# Mutating a minibinder against a NERD domain-containing protein

The binder covered a mixed surface on a NERD domain-containing protein from Nocardioides. A short helix there presented an aromatic side chain beside an acidic one, then ran into a loop crowded with charges of both signs. A nearby stretch from the start of the chain added more acidic groups. All structures and binding outcomes described here were computed from modeled complexes, not measured.

Target sequence: MAELAATDVDLVIERALADLPFDDWQVVDTRGAAKGLRADFVVVGPPGVFVIECGVPHVKDRARAKQLMRLLDAAHGVADLAGVRRDEVHPVLCLTGAEPEDSWNRGVTVCGTVNLADTLVFKRDRLERAEVVAAAATLDKALLAAAGRGKHRA

Starting binder sequence: SIDEEQLEFVPEFPPETRAVLRQLRSDFRRAARAAGRRPIDDPDGLEREFFVLLKQRAAEIRAQ

The predicted pose of the binder on its target:
């Protein structure tokens, strides 16, 4: 987070919006959400709720482990807010730069910017269309209210 | 259900082709929904059907 510029995260969100199919997918920018729910953005689609943090590929193992644990905790908090089951929420670490070699660590899916949409779209479906719409609406309200408190002065 | 081993060939394609394959997934979801087929009712069957279509489409693209 601290090593990524806001414009780098903007580019990842723009790419997700461009690469995800129009119909069944919602993208919610969650920067500025409460600490326990912090992620860069959330994507909701037929496979569930993806809680996405953007990062750099080269960090020390201990720092990575802490990052993954915090992301997993944030994903569980988002699941509670959205009213979805824990197996319908997917923590994702999206590494900018070179495509990473591995795809899964400590319950967190790890991917690169170039294959983020593939990572999401091909997962097994878990939600009906109505559930996707409802989860996205609930999250948008809850996360916007939290972000709105931080963004009023900006 | 489709596992990641069955999808290992997708990254071999350029970005434009991967976009076509993602659209195939979306079109399949839409068609299944229009036919009243819900993921919870037949998750393994729907996944196997999609996988067959995906491999067929990928083979067609490679033959070009």
């Amino acid at each position: 987070m601290a090593e990524l510029a806001a414009t780098d995260v903007d580019l990842v969100i723009e790419r997700a919006l461009a690469d995800l199919p129009f119909d069944d997918w919602q993208v919610v920018d969650t920067r500025g959400a409460a600490k326990g729910l912090r992620a860069d953005f959330v994507v909701v689609g037929p496979p569930g709720v993806f809680v996405i943090e953007c990062g750099v590929p080269h960090v020390k193992d201990r720092a990575r482990a802490k990052q993954l644990m915090r992301l997993l905790d944030a994903a569980h908090g988002v699941a509670d807010l959205a009213g979805v089951r824990r197996d319908e929420v997917h923590p994702v670490l999206c590494l900018t730069g070179a495509e990473p070699e591995d795809s899964w660590n400590r319950g967190v899916t790890v991917c690169g910017t170039v294959n983020l949409a593939d990572t999401l779209v091909f997962k097994r479906d878990r939600l009906e269309r109505a559930e996707v719409v409802a989860a996205a609406a609930t999250l948008d309200k809850a996360l916007l209210a939290a972000a709105g408190r931080g963004k009023h002065r900006a | 259900s489709i596992d990641e081993e069955q999808l290992e060939f997708v990254p071999e394609f350029p970005p434009e082709t991967r976009a076509v394959l993602r659209q195939l997934r979306s079109d399949f979801r839409r068609a299944a929904r229009a036919a009243g087929r819900r993921p919870i009712d037949d998750p393994d069957g729907l996944e196997r059907e999609f996988f067959v279509l995906l491999k067929q489409r990928a083979a067609e693209i490679r033959a070009q």

The binder had 64 residues and three helices. In the starting model, its L7, V10, L21 and F50 gathered around target F122, while arginines along helix 2 paired with target D19, D23, D24, D118 and D125. Each variant was made from the best design so far, called the reference, and compared with it. Mutations always refer to the binder.

## The binder's N-terminal end

With S1D in place, predicted binding to the target was weaker than for the reference. S1, in the loop before helix 1, had only grazed target R124, and the aspartate made no lasting contact. An acid near an arginine can look attractive, but no salt bridge formed, and so small a change in contacts did not explain the decline. The starting design remained the reference.

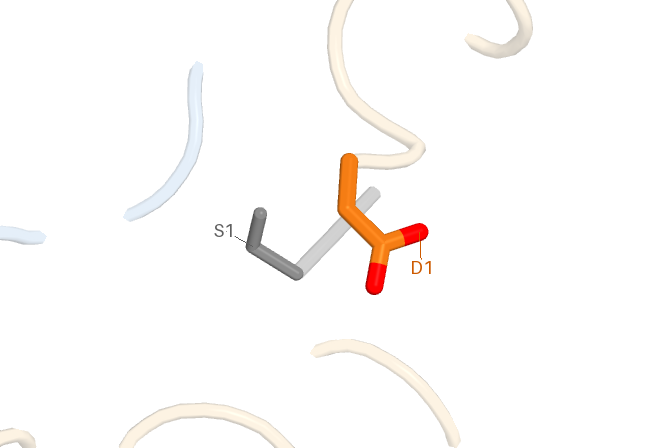
S1D, with the old side chain gray and the new one orange; target residues, blue in these close-ups, are too distant to appear here. Here and below, any dashes link polar atoms that lie close in one sampled model; the text counts only contacts that most of the models share.

Under the E4R variant, interaction with the target was predicted to be strongly disfavored. E4, on helix 1, had lain at the edge of target K123, and the variant could not be placed on the target with confidence. Reversing the charge near a lysine may have caused repulsion, though the faint original contact offered little evidence. The mutation was dropped.

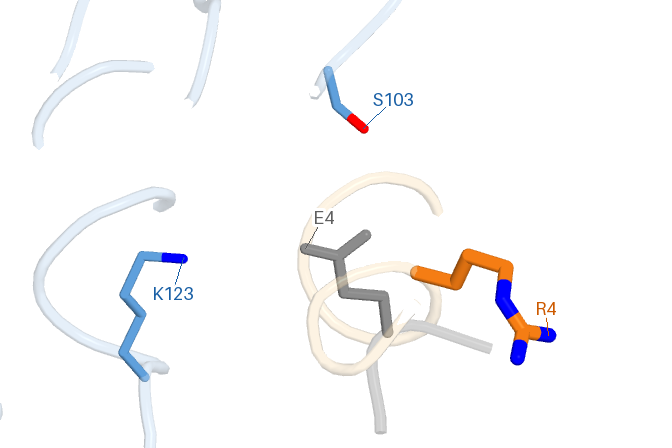
E4R laid onto the reference pose, with target S103 and K123.

## The arginines of helix 2

For R25E, the model expected binding to fall steeply. Binder R25 had packed against target V121 and F122, hydrogen-bonded to the backbone of K123 and formed a salt bridge with D125. The variant had no reliable pose and was rejected. The likely cost was losing a side chain that combined a long nonpolar stem with a positive, hydrogen-donating tip.

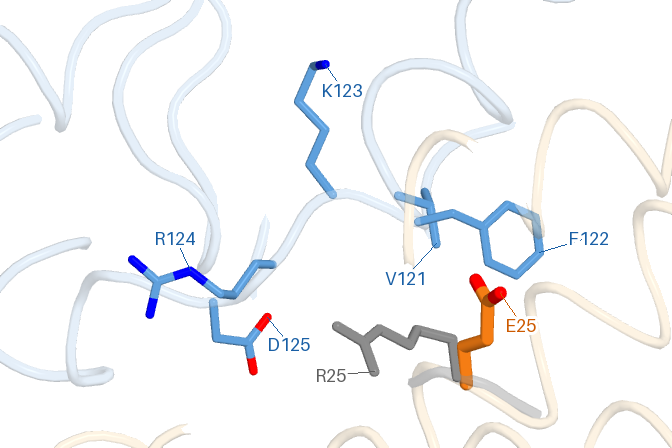
R25E laid onto the reference pose, with target V121 through D125.

With R29S+I40V in place, the modeled binder appeared to underperform the reference badly. R29 had rested on target P46 and D125, paired with the charge of D125 and hydrogen-bonded to the backbones of V121 and K123. I40, in the loop after helix 2, had merely brushed target E128. No trustworthy pose emerged, and the pair was discarded. Serine's short reach made R29S the likelier cause, but neither mutation was tested alone.

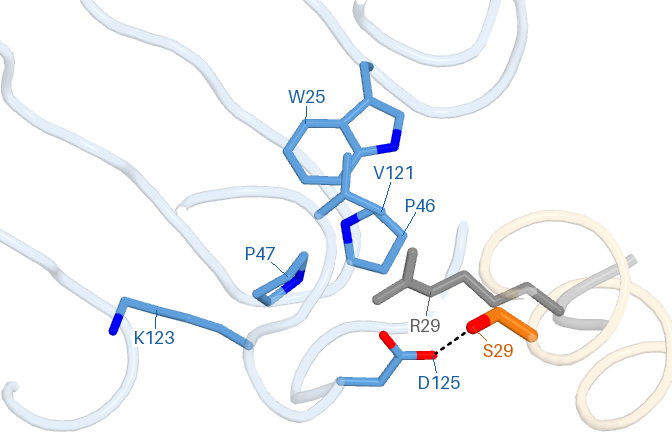
R29S, with target W25, P46, P47, V121, K123 and D125.

With R22K in place, computed binding was far weaker than for the reference. R22 had formed salt bridges with target D19 and D118, hydrogen-bonded to the D19 backbone and packed against A117, D118, V121 and F122. Lysine kept the charge, yet its complex was too uncertain to interpret. This suggested that the site needed arginine's broad, flat guanidinium group, which can donate hydrogen bonds in several directions. R22 stayed.

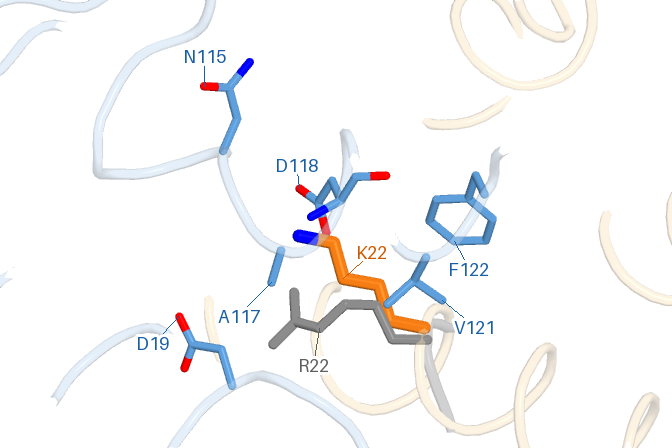
R22K laid onto the reference pose, with target D19, A117, D118, V121 and F122.

## The rim beside target R124

Under the P43G variant, interaction with the target was predicted to be favored. Both the proline and the glycine, in the loop before helix 3, made only glancing contact with target R124. Elsewhere, binder R18 gained a hydrogen bond to the backbone of target V114. A more flexible loop may have let the binder settle differently, but the local contacts did not account for the gain. This variant became the reference.

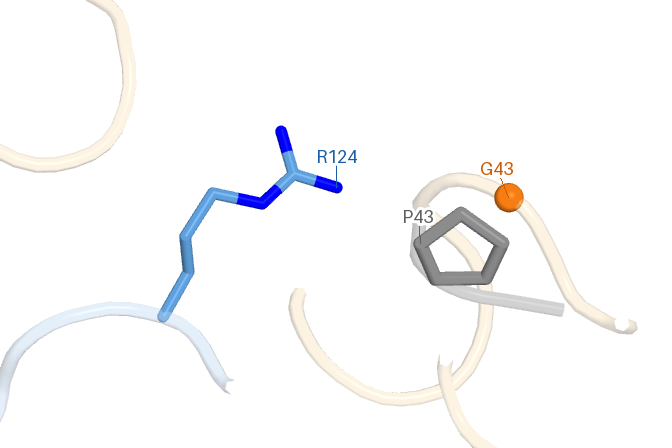
P43G beside target R124.

For D3W, the model expected binding to hold. D3, on helix 1, had scarcely reached target R124, and tryptophan did no more. An aromatic ring can stack against arginine, but here the added bulk apparently found no close partner. The reference kept D3.

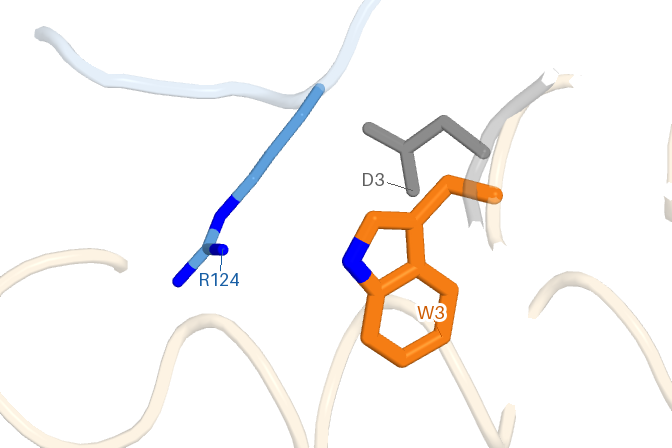
D3W beside target R124.

## Around target F122 and D118

With L21R+I40F in place, the modeled binder appeared to fall far short of the reference. L21, on helix 2, had packed against target F122, while I40 had lightly touched target R126 and E128. The variant's placement was unreliable, and it was set aside. Pushing a charge into the nonpolar cluster around F122 was a plausible cause, although the phenylalanine could also have contributed.

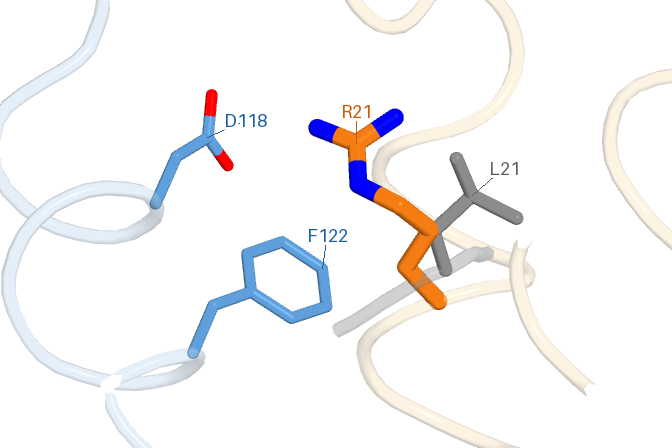
L21R laid onto the reference pose, with target D118 and F122.

With R25L+I40T in place, binding was predicted to be much weaker than for the reference. No dependable pose was found. Leucine could in principle cover target V121 and F122, but could not replace R25's bonds to the K123 backbone and D125. This agreed with R25E, although the accompanying change at the lightly engaged I40 prevented a clean attribution. Neither mutation was kept.

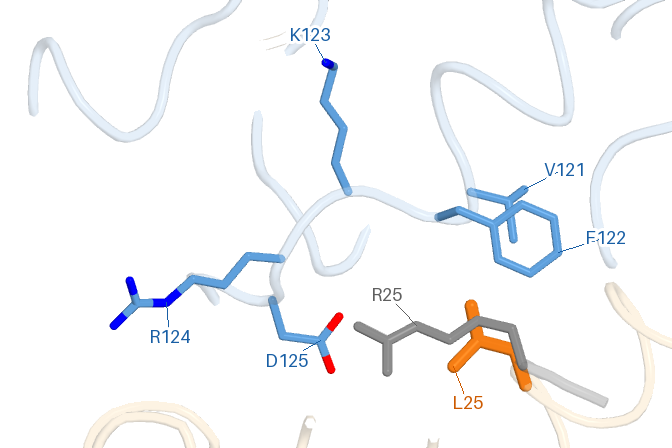
R25L, with target V121 through D125.

Under the R18V+F50W variant, the computed interaction was heavily disfavored. R18, on helix 2, had packed and formed a salt bridge with target D118, besides bonding to the V114 backbone. F50, on helix 3, had leaned on target F122. The model could not settle on a pose. Valine removed the charged group and tryptophan may have crowded F122, so either could have been responsible. The reference was unchanged.

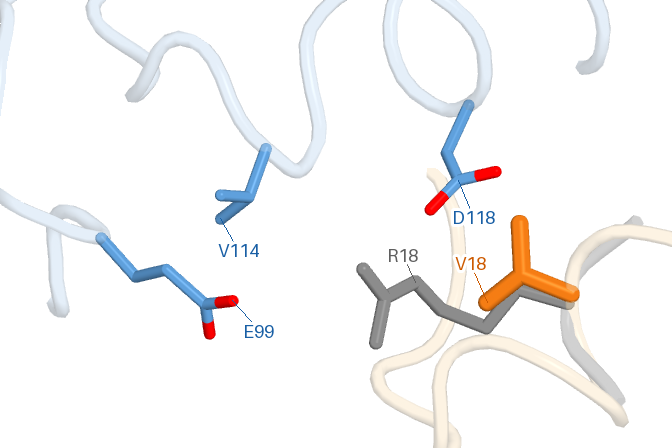
R18V laid onto the reference pose, with target E99, V114 and D118.

For D44E+F50I, the model expected binding to drop sharply. In the reference, D44 on helix 3 had formed a salt bridge with target R124. Glutamate preserved that charge at a longer reach, while isoleucine removed the ring that had met target F122. This variant also lacked a credible pose and was dropped. Both changes at F50 had now accompanied large losses, hinting at a preference for phenylalanine without isolating it.

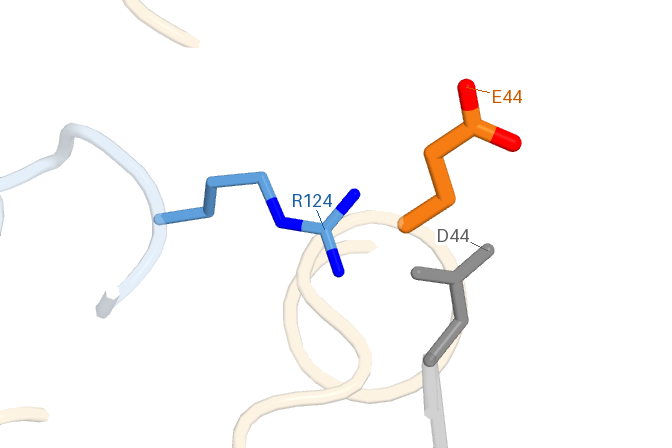
D44E laid onto the reference pose, with target R124.

## Along the target's charged loop

With D3E+Q6I in place, the modeled binder appeared to outbind the reference by a wide margin. Where D3 had hardly met target R124, E3 packed against it, hydrogen-bonded to its backbone and formed a salt bridge with R126. Q6, also on helix 1, had made no steady contact, whereas I6 packed on target F122. Binder L54 lost its own contact with that ring. A longer acid and an added nonpolar group both seemed to suit their surroundings, but their shares of the gain could not be separated. The pair was carried forward as the new reference.

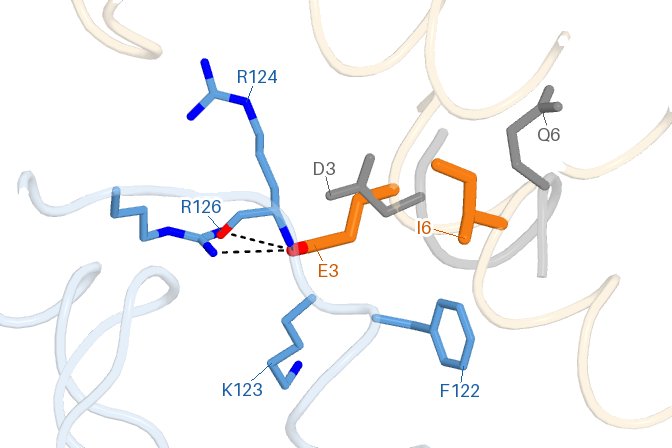
D3E+Q6I, with target F122, K123, R124 and R126.

With I40R in place, predicted binding was stronger than for the reference. Isoleucine had only skimmed target R126 and E128, but arginine reached target E88 and E131 and formed salt bridges with them. These apparently outweighed its closeness to the positive target R85 and the loss of bonds to target R124 from binder D44 and the G43 backbone. Earlier substitutions here had been uncharged and paired with other mutations, so they had not shown that isoleucine was needed. R40 joined the reference.

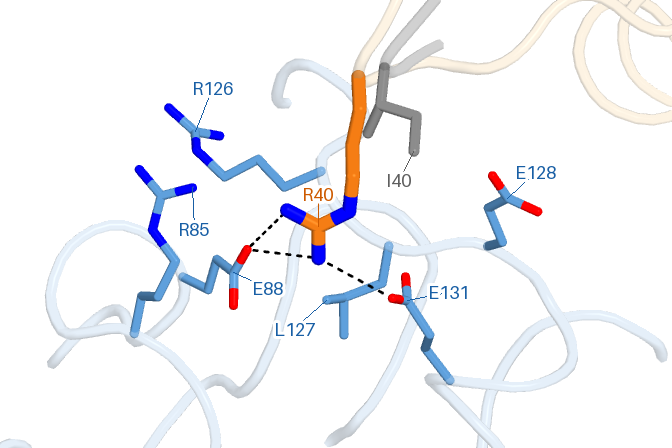
I40R, with target R85, E88, R126, E128 and E131.

Under the E3G+R38V variant, interaction with the target was predicted to be disfavored. E3 had been holding target K123 and R126 through salt bridges and R124 through packing and a backbone hydrogen bond, and glycine retained none of this. In the binder's loop, V38 still packed on target E128 but lacked R38's salt bridge to it. Binder D44 regained its bridge to target R124, evidently without making up the difference. Either mutation could have mattered, and both were rejected.

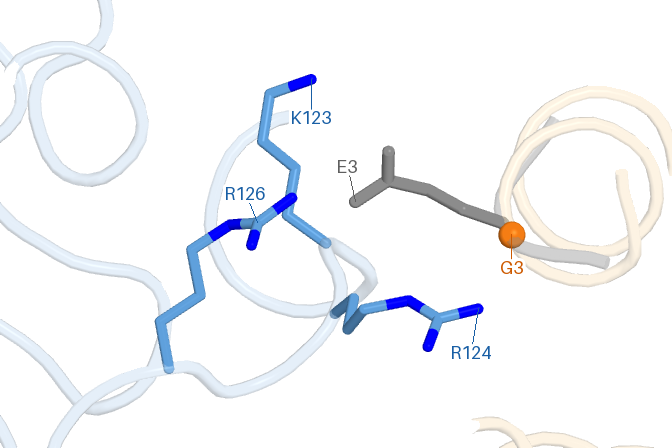
E3G, with target K123, R124 and R126.

For R25Q, the model expected binding to fall a long way. Glutamine still packed against target V121 and F122, but lost the hydrogen bond to the K123 backbone and the salt bridge to D125. The pose shifted, binder R38 lost its bridge to target E128, and R40 no longer lay close to target R85. Together with the glutamate and leucine variants, this suggested that packing was insufficient without arginine's charged tip. R25 was retained.

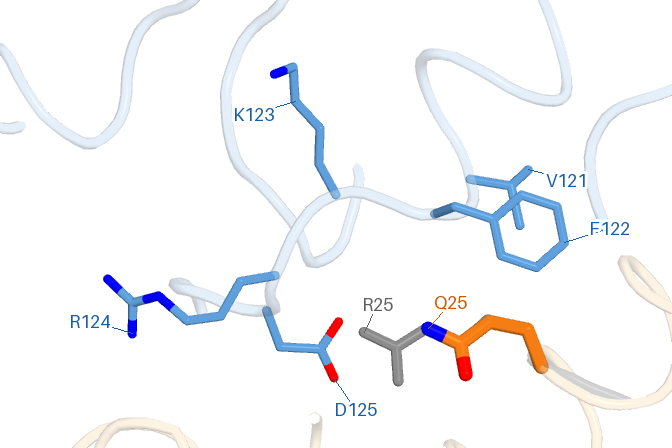
R25Q, with target V121 through D125.

With R33E in place, the modeled binder appeared to match the reference. R33, on helix 2, had paired with target D24 while packing against the like-charged R129. Glutamate gave up D24 and formed a salt bridge with R129 instead. Elsewhere, binder R25 gained a hydrogen bond to the target V121 backbone but stopped packing on F122, R40 packed on target E131, and E3 lost its bridge to target K123. With a partner available for either charge, the exchange seemed to balance out. The reference kept R33.

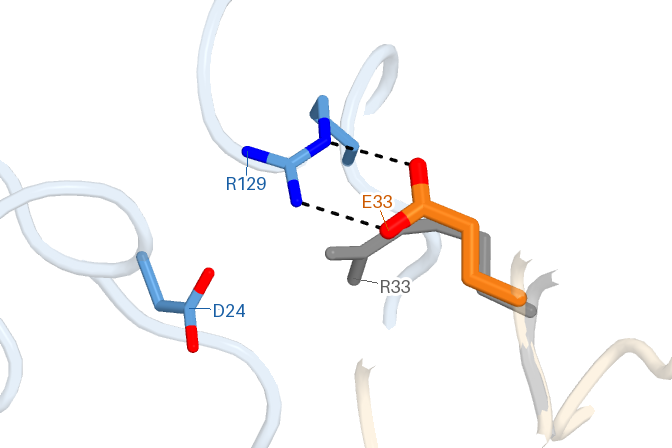
R33E, with target D24 and R129.

With E47N in place, computed binding was about the same as for the reference. E47, on helix 3, had packed on target R124 while lying near the negative D125. Asparagine kept the packing and removed the like-charge pairing. Binder E3 and R40 gained packing on target K123 and E131, respectively, and D44 recovered its bridge to target R124. None of this yielded a clear advantage, suggesting that charge mattered little at position 47. The mutation was not adopted.

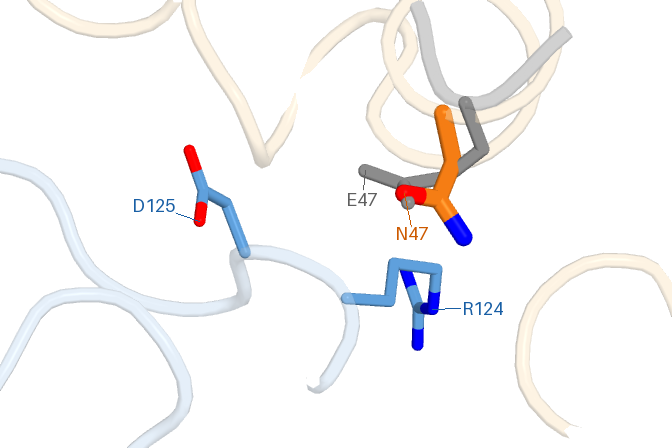
E47N, with target R124 and D125.

## What the target's surface favored

The best design carried D3E+Q6I+I40R+P43G. It was predicted to bind far better than the starting design, and its interface was modeled with confidence.

Final binder sequence: SIEEEILEFVPEFPPETRAVLRQLRSDFRRAARAAGRRPRDDGDGLEREFFVLLKQRAAEIRAQ

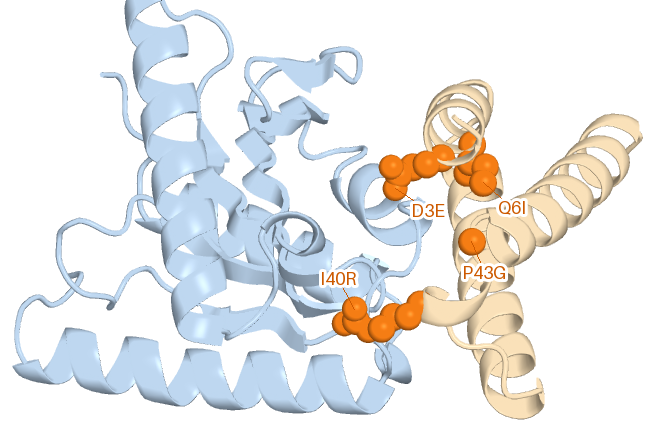
The final complex, with the target pale blue, the binder pale orange and the side chains that differ from the start as orange spheres.

At the center, the predictions favored arginines on helix 2 that could pack against the target while bonding to its acids and backbone. The evidence was clearest for binder R22, facing target D19 and D118, and R25, facing target K123 and D125. R18 and R29 played similar roles but were changed only alongside other residues. Target F122 was best served by nonpolar neighbors, supplied by binder I6, L7, V10, L21 and F50.

At the edges, the predictions favored charged side chains long enough to reach a partner: binder E3 toward target K123 and R126, R40 toward target E88 and E131, and probably R38 toward target E128. Glycine was preferred to proline at binder position 43, for reasons that remained unclear, while positions 33 and 47 tolerated the changes tried.

The predictions argued against replacing the central arginines, even with lysine in the case of R22, and against aspartate at binder position 1 or arginine at position 4. More tentatively, they disfavored a charge at binder position 21 and a change of size or shape at F50.